The target is an ester cyclase from an unclassified Chloroflexota bacterium, possibly just one domain of the protein.

Target sequence: MMPKTNPFKSSSSSETARANHKLWLEHALAENRRELERLVATLHDDCVYEVVPSGLVFTGKDEVRNFYRGLWEGIPDVKLDLLNRIDADDCIVEQSEVYGTMSGALFGFPPSGKPVRFKVVIFFPVRDGKFVGERVYFDAAEIARQVPGAAGQLRLAR

Starting design: MNEEKIEELERLIEEAEEILEEGEEEIKEIYKKRFKKLRKNSGEGNSEEEEDLEFEYMDALLLFQQGMNRIIWFLEQALKEAKE

Modelled complex:
Amino acid sequence: MMPKTNPFKSSSSSETARANHKLWLEHALAENRRELERLVATLHDDCVYEVVPSGLVFTGKDEVRNFYRGLWEGIPDVKLDLLNRIDADDCIVEQSEVYGTMSGALFGFPPSGKPVRFKVVIFFPVRDGKFVGERVYFDAAEIARQVPGAAGQLRLAR
Amino acid sequence: MNEEKIEELERLIEEAEEILEEGEEEIKEIYKKRFKKLRKNSGEGNSEEEEDLEFEYMDALLLFQQGMNRIIWFLEQALKEAKE
């Protein structure tokens, strides 16, 4: 590791970006290990998760715990491969590929027992060193093509 | 018909899970040594260098997990197909 002597890097911006980056890493690693309380500790008490294509909204840490329980019930073997991360001053944007087996219902899609793979874009607004929530985007048609009997394919987010 | 294939795939999955567990520990040990070296060379109070090293450790761990999880998932799909 080298000292940070780059003349194009502001100390204020660098400090915020490093804190946001670390927060995101703590969140992602906790999520990978399903350490729910460590995961939720990265969020504000008034956090909001929104699954945009499904129109689902989860407000506050208790509802967000239910979001993760639902995710893990719907795709018990779920994994995310990070494709790209963009660190803005007050937001982290994650581009990932989600994959697993749709064993339960999730995001308006019925269970199928079939493998599913889809790309997501997730906005993580940051305030006072914690995430305000997640805003999750994906192509619902991509999932619907992989999940037989997908009522969600016919119902886009409101 | 595919019982030998099923048993081999089950063995490979178990091996991959062991590699994941052991690799996470190895990464941890590598960085533990680097933290000790950094503190010995830098002395007290070099928090930026320690924070940079912590990020490096967390990034390495995340990347390793993602790679191994994808391999395990491919093996699990092959096992499902062999059982069908």

Nothing here has been tested at the bench: all structures and effects on binding are computed.

The design is an 84-residue minibinder that meets the target almost entirely through its second helix. At one end, the binder's Glu51, Asp52 and Glu54 form salt bridges with the target's Arg18 and Lys22, and its Phe55 rests against both. In the middle, binder residues Met58, Leu61 and Leu62 cover a largely hydrophobic patch around target Leu25 and Leu29. Farther along, the binder's Gln66, Asn69, Arg70 and Trp73 lie across the target's strands, near Lys79, Asp81 and Tyr99. The first helix contributes a salt bridge from Glu24 to target Arg33.

## Variant 1: R34N

As I read the prediction, R34N is a gain for binding. Position 34 lies in the binder's first helix, and neither arginine nor asparagine keeps steady contact with the target. The mutation removes a positive charge, but the contacts do not explain the gain. This variant becomes the working design.

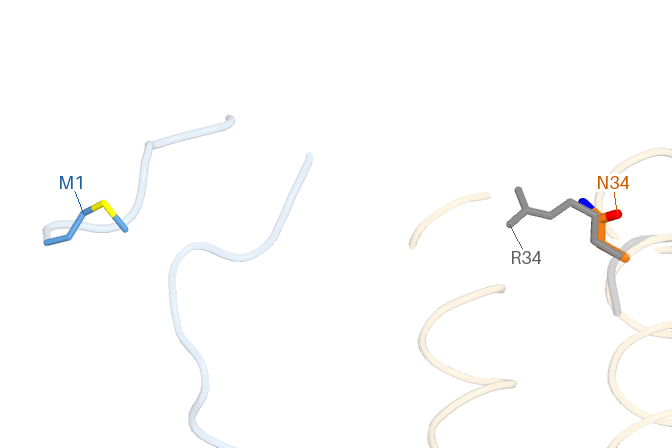
R34N near the target's Met1, with the old side chain in gray, the new one in orange and the target in blue. Here and below, any dashes link polar atoms that lie close in one sampled model; the text goes by what most predictions agree on, which may be fewer bonds.

## Variant 2: E54H, Q66L, R70T, F74L

The combination of E54H, Q66L, R70T and F74L is worth a look because it severely impairs predicted binding. No reliable pose emerges, so only the old contacts can be described. The binder's Glu54 pairs with target Lys22, its Gln66 hydrogen-bonds to the backbone of target Leu82, and its Arg70 bridges to target Asp81 and Glu97. Phe74 has no steady partner. Removing several polar anchors together may be too much, though no single mutation can be blamed. All are dropped.

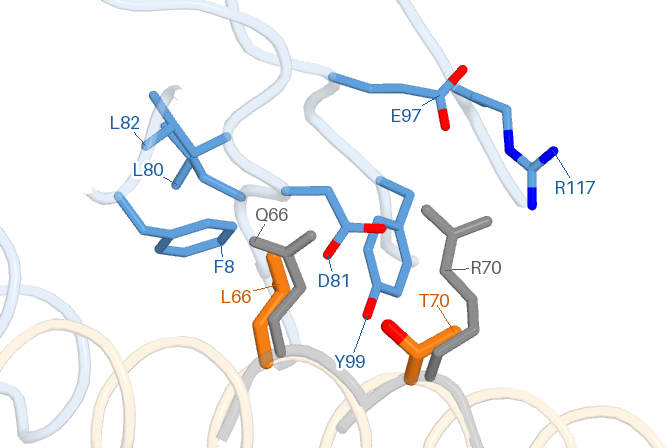
Q66L and R70T laid onto the earlier design's pose, near target Asp81, Leu82, Glu97 and Tyr99.

## Variant 3: L63M

What L63M does, basically, is leave predicted binding where it is. Although it belongs to the binder's second helix, position 63 makes no lasting target contact with either hydrophobic side chain. Leu63 stays.

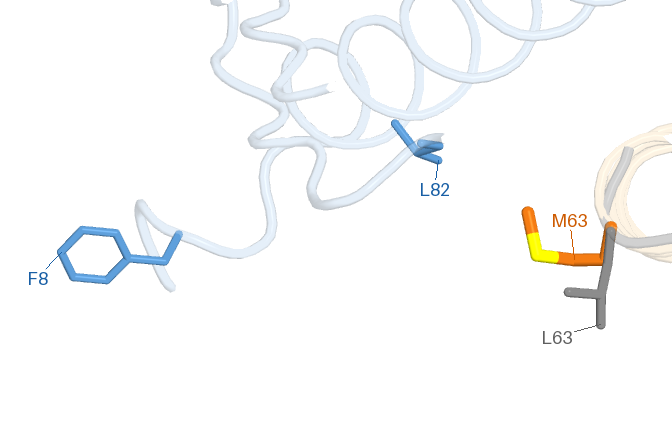
L63M with the target's Phe8 and Leu82.

## Variant 4: E48D

For engagement of the target, the computed outcome of E48D is essentially no change. Near the start of the binder's second helix, Glu48 only grazes target Arg18. The shorter aspartate keeps the charge and loses that contact, which seems to be worth little in this design. Glu48 stays.

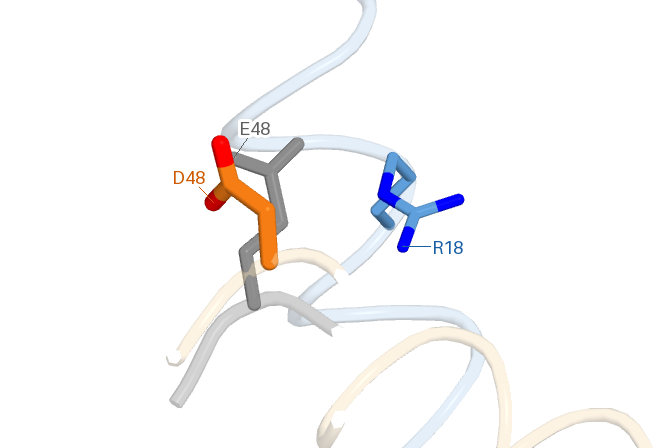
E48D beside the target's Arg18.

## Variant 5: E54Q

Per the model, E54Q probably impairs recognition of the target. The binder's Glu54 forms a salt bridge with target Lys22, whereas glutamine hardly reaches the lysine. The two side chains are nearly the same shape, which suggests that the negative charge is what counts. The working design keeps Glu54.

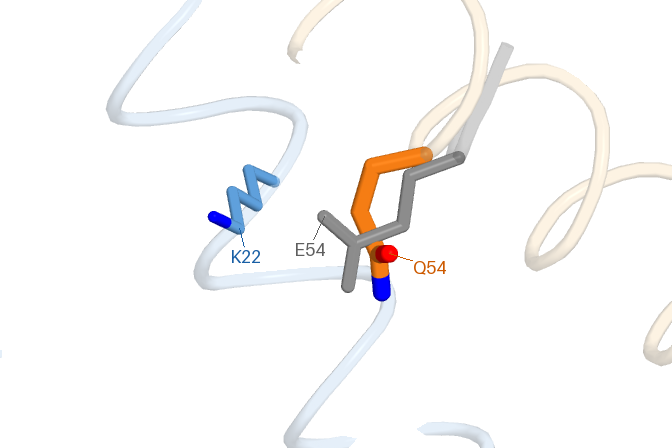
E54Q beside the target's Lys22.

## Variant 6: F55I

Relative to the working design, F55I is predicted to make a much better binder. Phe55 lies against the target's Arg18 and Lys22; isoleucine keeps both contacts and adds target His21. Nearby, the binder's Glu48 and Glu51 now nestle against Arg18, and Glu48 gains a salt bridge with it. The smaller, branched side chain plausibly lets this end of the helix seat more snugly than the ring allows. F55I joins R34N in the working design.

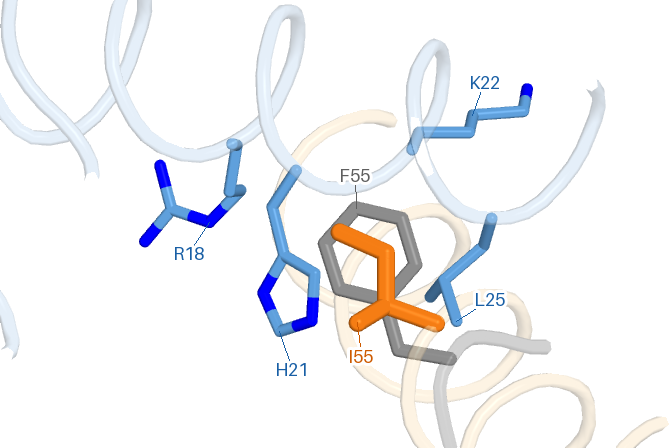
F55I among the target's Arg18, His21, Lys22 and Leu25.

## Variant 7: Q65E

To my eye, Q65E is a non-event for predicted binding. Glutamate preserves the hydrogen bond from binder position 65 to target Asn32 and adds a salt bridge with target Arg33. The binder's Gln66 also gains a bond to the backbone of target Leu80, while its Lys80 switches from target Gly113 to Thr101. The new ion pair may only repay the cost of stripping water from the charges. Gln65 stays.

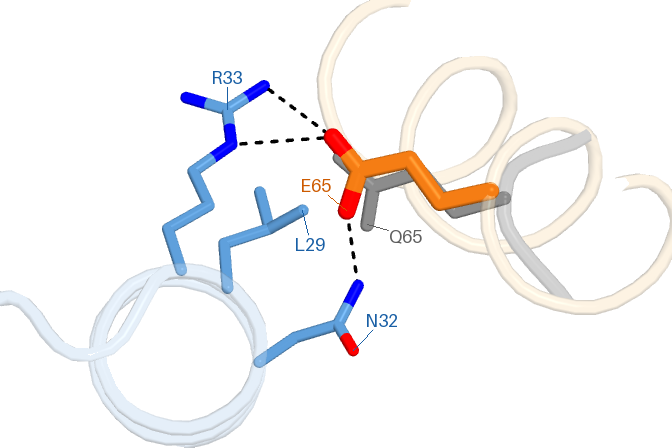
Q65E with the target's Leu29, Asn32 and Arg33.

## Variant 8: S42T

S42T is worth noting because it hardly moves modelled binding. Neither serine nor threonine holds a target contact from this spot in the binder's first helix. Elsewhere, the binder's Glu51 picks up contact with target Lys22, to no evident benefit. The mutation is not kept.

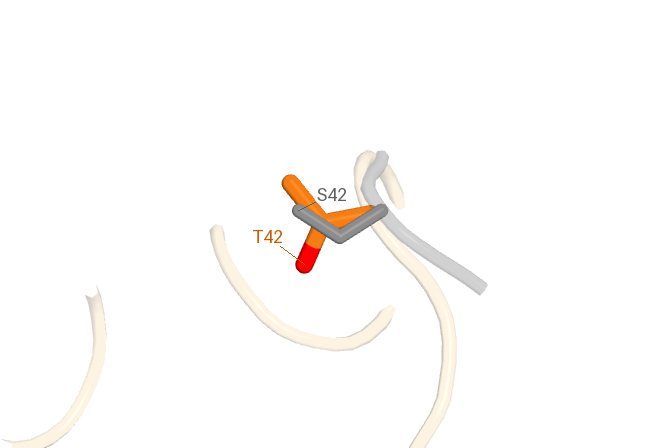
S42T, with no target residue close enough to draw.

## Variant 9: M58N

In essence, M58N reduces predicted binding. The binder's Met58 stretches over target Lys22, Leu25, Glu26 and Leu29, while asparagine touches only the two leucines. The binder's Gln65 also loses its hydrogen bond to target Asn32, although its Glu51 gains a salt bridge with Lys22. A polar amide pressed against leucines gives up water without finding a partner, a likely source of the loss. Met58 stays.

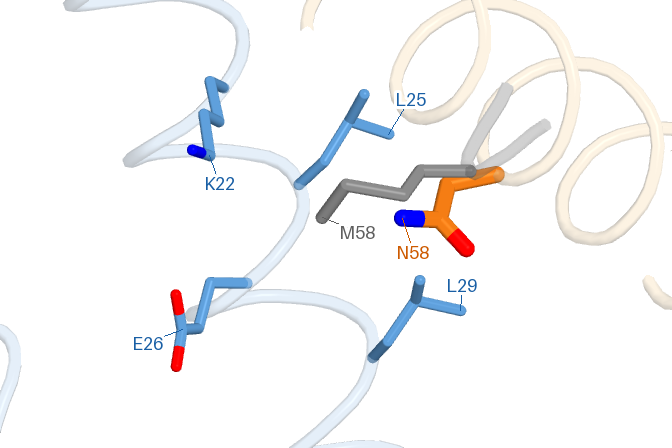
M58N over the target's Lys22, Leu25, Glu26 and Leu29.

## Variant 10: S47P, E51L, N69D, R70F

The computed outcome of S47P, E51L, N69D and R70F together is improved engagement of the target. Pro47, like the serine it replaces, makes no steady contact. The binder's Leu51 lies along both Arg18 and Lys22 of the target, whose long aliphatic stems suit a hydrophobic partner; glutamate rests only on Arg18. The binder's Asp69 keeps the asparagine's contact with target Lys79 and adds salt bridges to Lys79 and Arg33, plus a hydrogen bond to Asn32.

At binder position 70, phenylalanine gives up the salt bridges to target Asp81 and Glu97 but retains the packing and backbone hydrogen bond with target Tyr99. It also leans on target Arg117, where arginine places like charges close together. Each interface change is chemically reasonable, but the credit cannot be divided. All four mutations enter the working design.

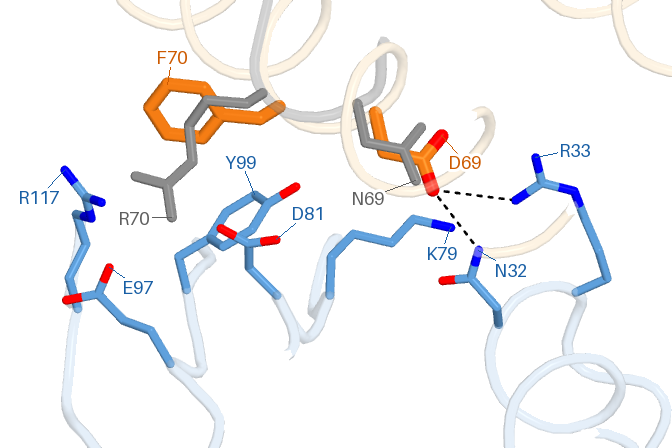
R70F and N69D with the target's Asn32, Arg33, Lys79, Tyr99 and Arg117.

## Variant 11: K28E

According to the model, K28E probably leaves recognition of the target intact. It reverses a charge on the binder's first helix, where neither side chain has a regular partner on the target. Lys28 stays.

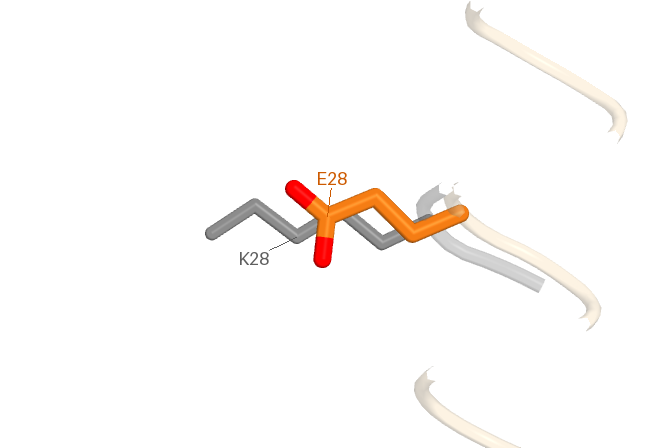
K28E, with no target residue within drawing range.

## Variant 12: L20D, E48Y, Q66K, D69H

Against the working design, L20D, E48Y, Q66K and D69H make a far poorer binder in the prediction. Binder position 20 merely brushes target Arg33 either way. Tyr48 abandons the salt bridge with target Arg18 and hydrogen-bonds to target Glu15 instead. Lys66 gains a salt bridge with target Asp81 but loses the bond to the target's Leu80 backbone. His69 still touches target Asn32 and Lys79, without the aspartate's hydrogen bond or salt bridges.

Losing two acids that face positive target residues is a plausible cause, though the mutations are not separated here. None is kept.

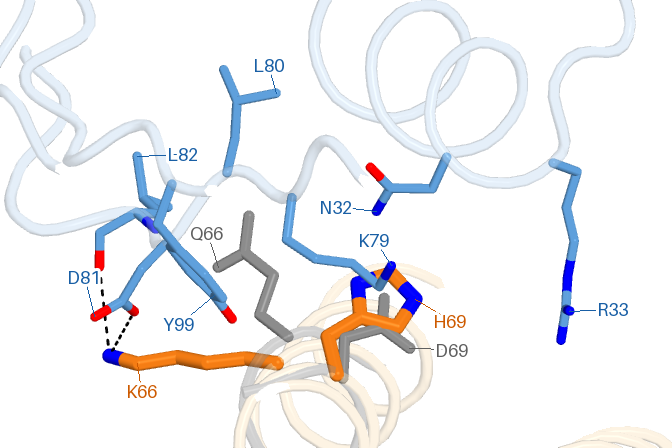
Q66K and D69H with the target's Asn32, Arg33, Lys79, Leu80, Asp81 and Leu82.

## Variant 13: E48R

The way I read the model, E48R is a large loss for binding. The binder's Glu48 pairs with target Arg18 despite sitting near target Glu15. Arginine inverts this, pairing with Glu15 and crowding Arg18 with a like charge. Farther along the helix, the binder's Gln66 loses its hold on target Asp81 and Leu82, and its Asp69 loses the bond to target Asn32.

Arg18 seems the more important charge to complement. The harmless E48D of variant 4 fits this reading, since it keeps the negative charge and predates the salt bridge. Glu48 stays.

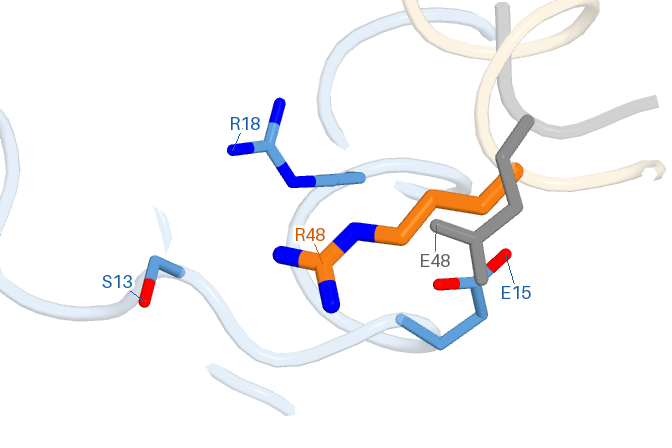
E48R with the target's Ser13, Glu15 and Arg18.

## Variant 14: E48D, D52M, Q65A, K80R

E48D, D52M, Q65A and K80R merit a look because together they sharply weaken predicted binding. The variant has no trustworthy pose. In the working design, the binder's Glu48 and Asp52 both bridge to target Arg18, its Gln65 bonds to target Asn32, and its Lys80 bonds to the backbone of target Gly113. Shortening one acid and removing the other may release Arg18, but the other mutations could matter as much. The set is discarded.

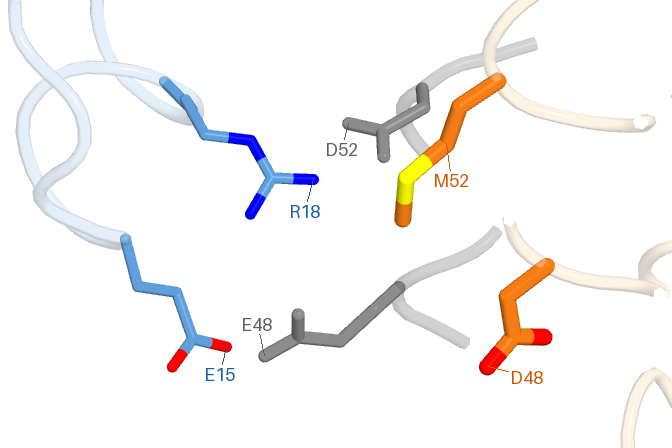
E48D and D52M laid onto the earlier design's pose, beside target Glu15 and Arg18.

## Variant 15: M58L

What M58L does is leave expected binding about as it is. The binder's Leu58 keeps contact with target Leu25 and Leu29 but not Lys22 or Glu26, and its Asp69 loses the salt bridge with target Arg33. Asparagine makes the same reduced contacts at position 58 in variant 9 and fares worse. Hydrophobic character therefore appears to matter more here than reach. Met58 is retained.

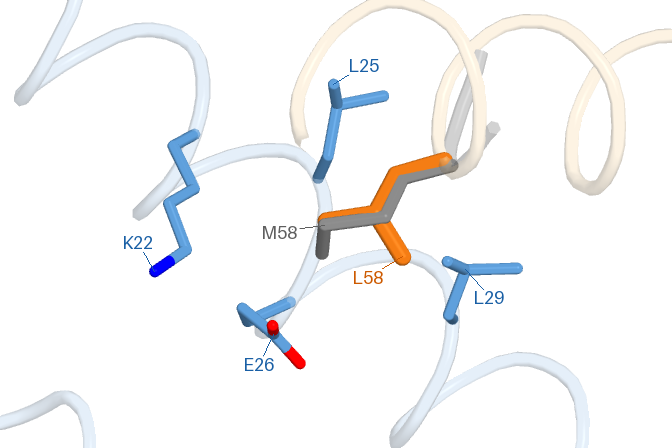
M58L over the target's Lys22, Leu25, Glu26 and Leu29.

## Variant 16: E48M, D59E, Q65N, Q77I

The predicted outcome of E48M, D59E, Q65N and Q77I is a loss in target engagement. The binder's Met48 lies against target Glu15 and Arg18 but cannot form a salt bridge. Its Glu59 keeps the aspartate's contacts with target His21 and Leu25 and extends to target Phe8 and Arg85, forming an ion pair with the latter. The shorter Asn65 loses the hydrogen bond to target Asn32, while Ile77 firms up a glancing contact with target Pro115.

Target Arg33 also loses its salt bridges with the binder's Glu24 and Asp69. The broken polar contacts may outweigh the new ones, though no one mutation is implicated. The working design is unchanged.

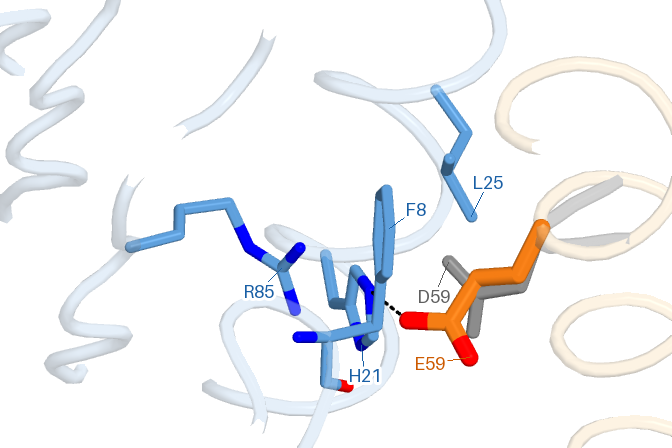
D59E with the target's Phe8, His21, Leu25 and Arg85.

## Variant 17: K37A

Per the model, K37A probably leaves target recognition unaffected. Lys37, in the binder's first helix, has no consistent target contact, and neither does alanine. The mutation is not carried forward.

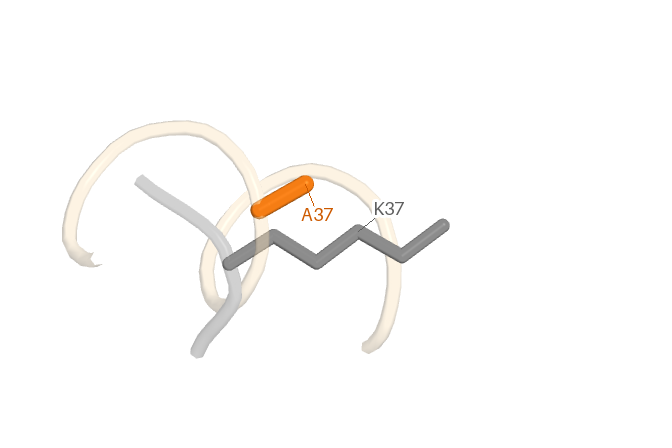
K37A, with no target residue near enough to show.

## The final design

The best design overall is variant 10, which carries R34N, S47P, E51L, F55I, N69D and R70F. It is predicted to bind far better than the starting design, and its interface is modelled with confidence.

Final design: MNEEKIEELERLIEEAEEILEEGEEEIKEIYKKNFKKLRKNSGEGNPEEELDLEIEYMDALLLFQQGMDFIIWFLEQALKEAKE

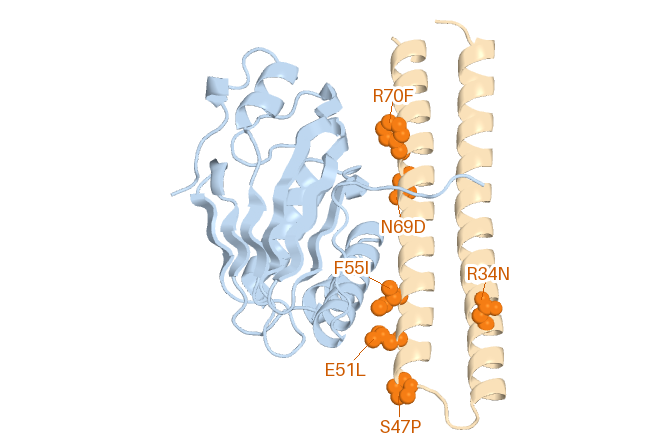
The whole final complex, with the target in pale blue, the binder in pale orange and side chains that differ from the start as orange spheres.

## What this target wants

The predictions favor a long helix that matches each part of the target in turn. Around target Arg18 and Lys22, they favor acids at binder positions 48, 52 and 54, with a compact hydrophobic residue at 55. The cases for Glu48, Glu54 and Ile55 rest on single mutations. Over target Leu25 and Leu29, position 58 is best kept hydrophobic, as methionine or leucine, alongside the binder's Leu61 and Leu62.

Beyond that, binder position 65 accepts glutamine or glutamate, both long enough to bond to target Asn32. The binder's Gln66 holds the target's strand backbone, its Asp69 sits between target Arg33 and Lys79, and its Phe70 and Trp73 cover target Tyr99. Leu51, Asp69 and Phe70 are supported only as part of a group, while Asp52 and Gln66 change only in combinations, and Trp73 is never varied.

The predictions argue against a positive charge at binder position 48, a neutral amide at 54, a return to phenylalanine at 55, and a small polar residue at 58. Mutations away from the interface mostly do little, R34N being the unexplained exception, and a new salt bridge does not by itself promise better predicted binding.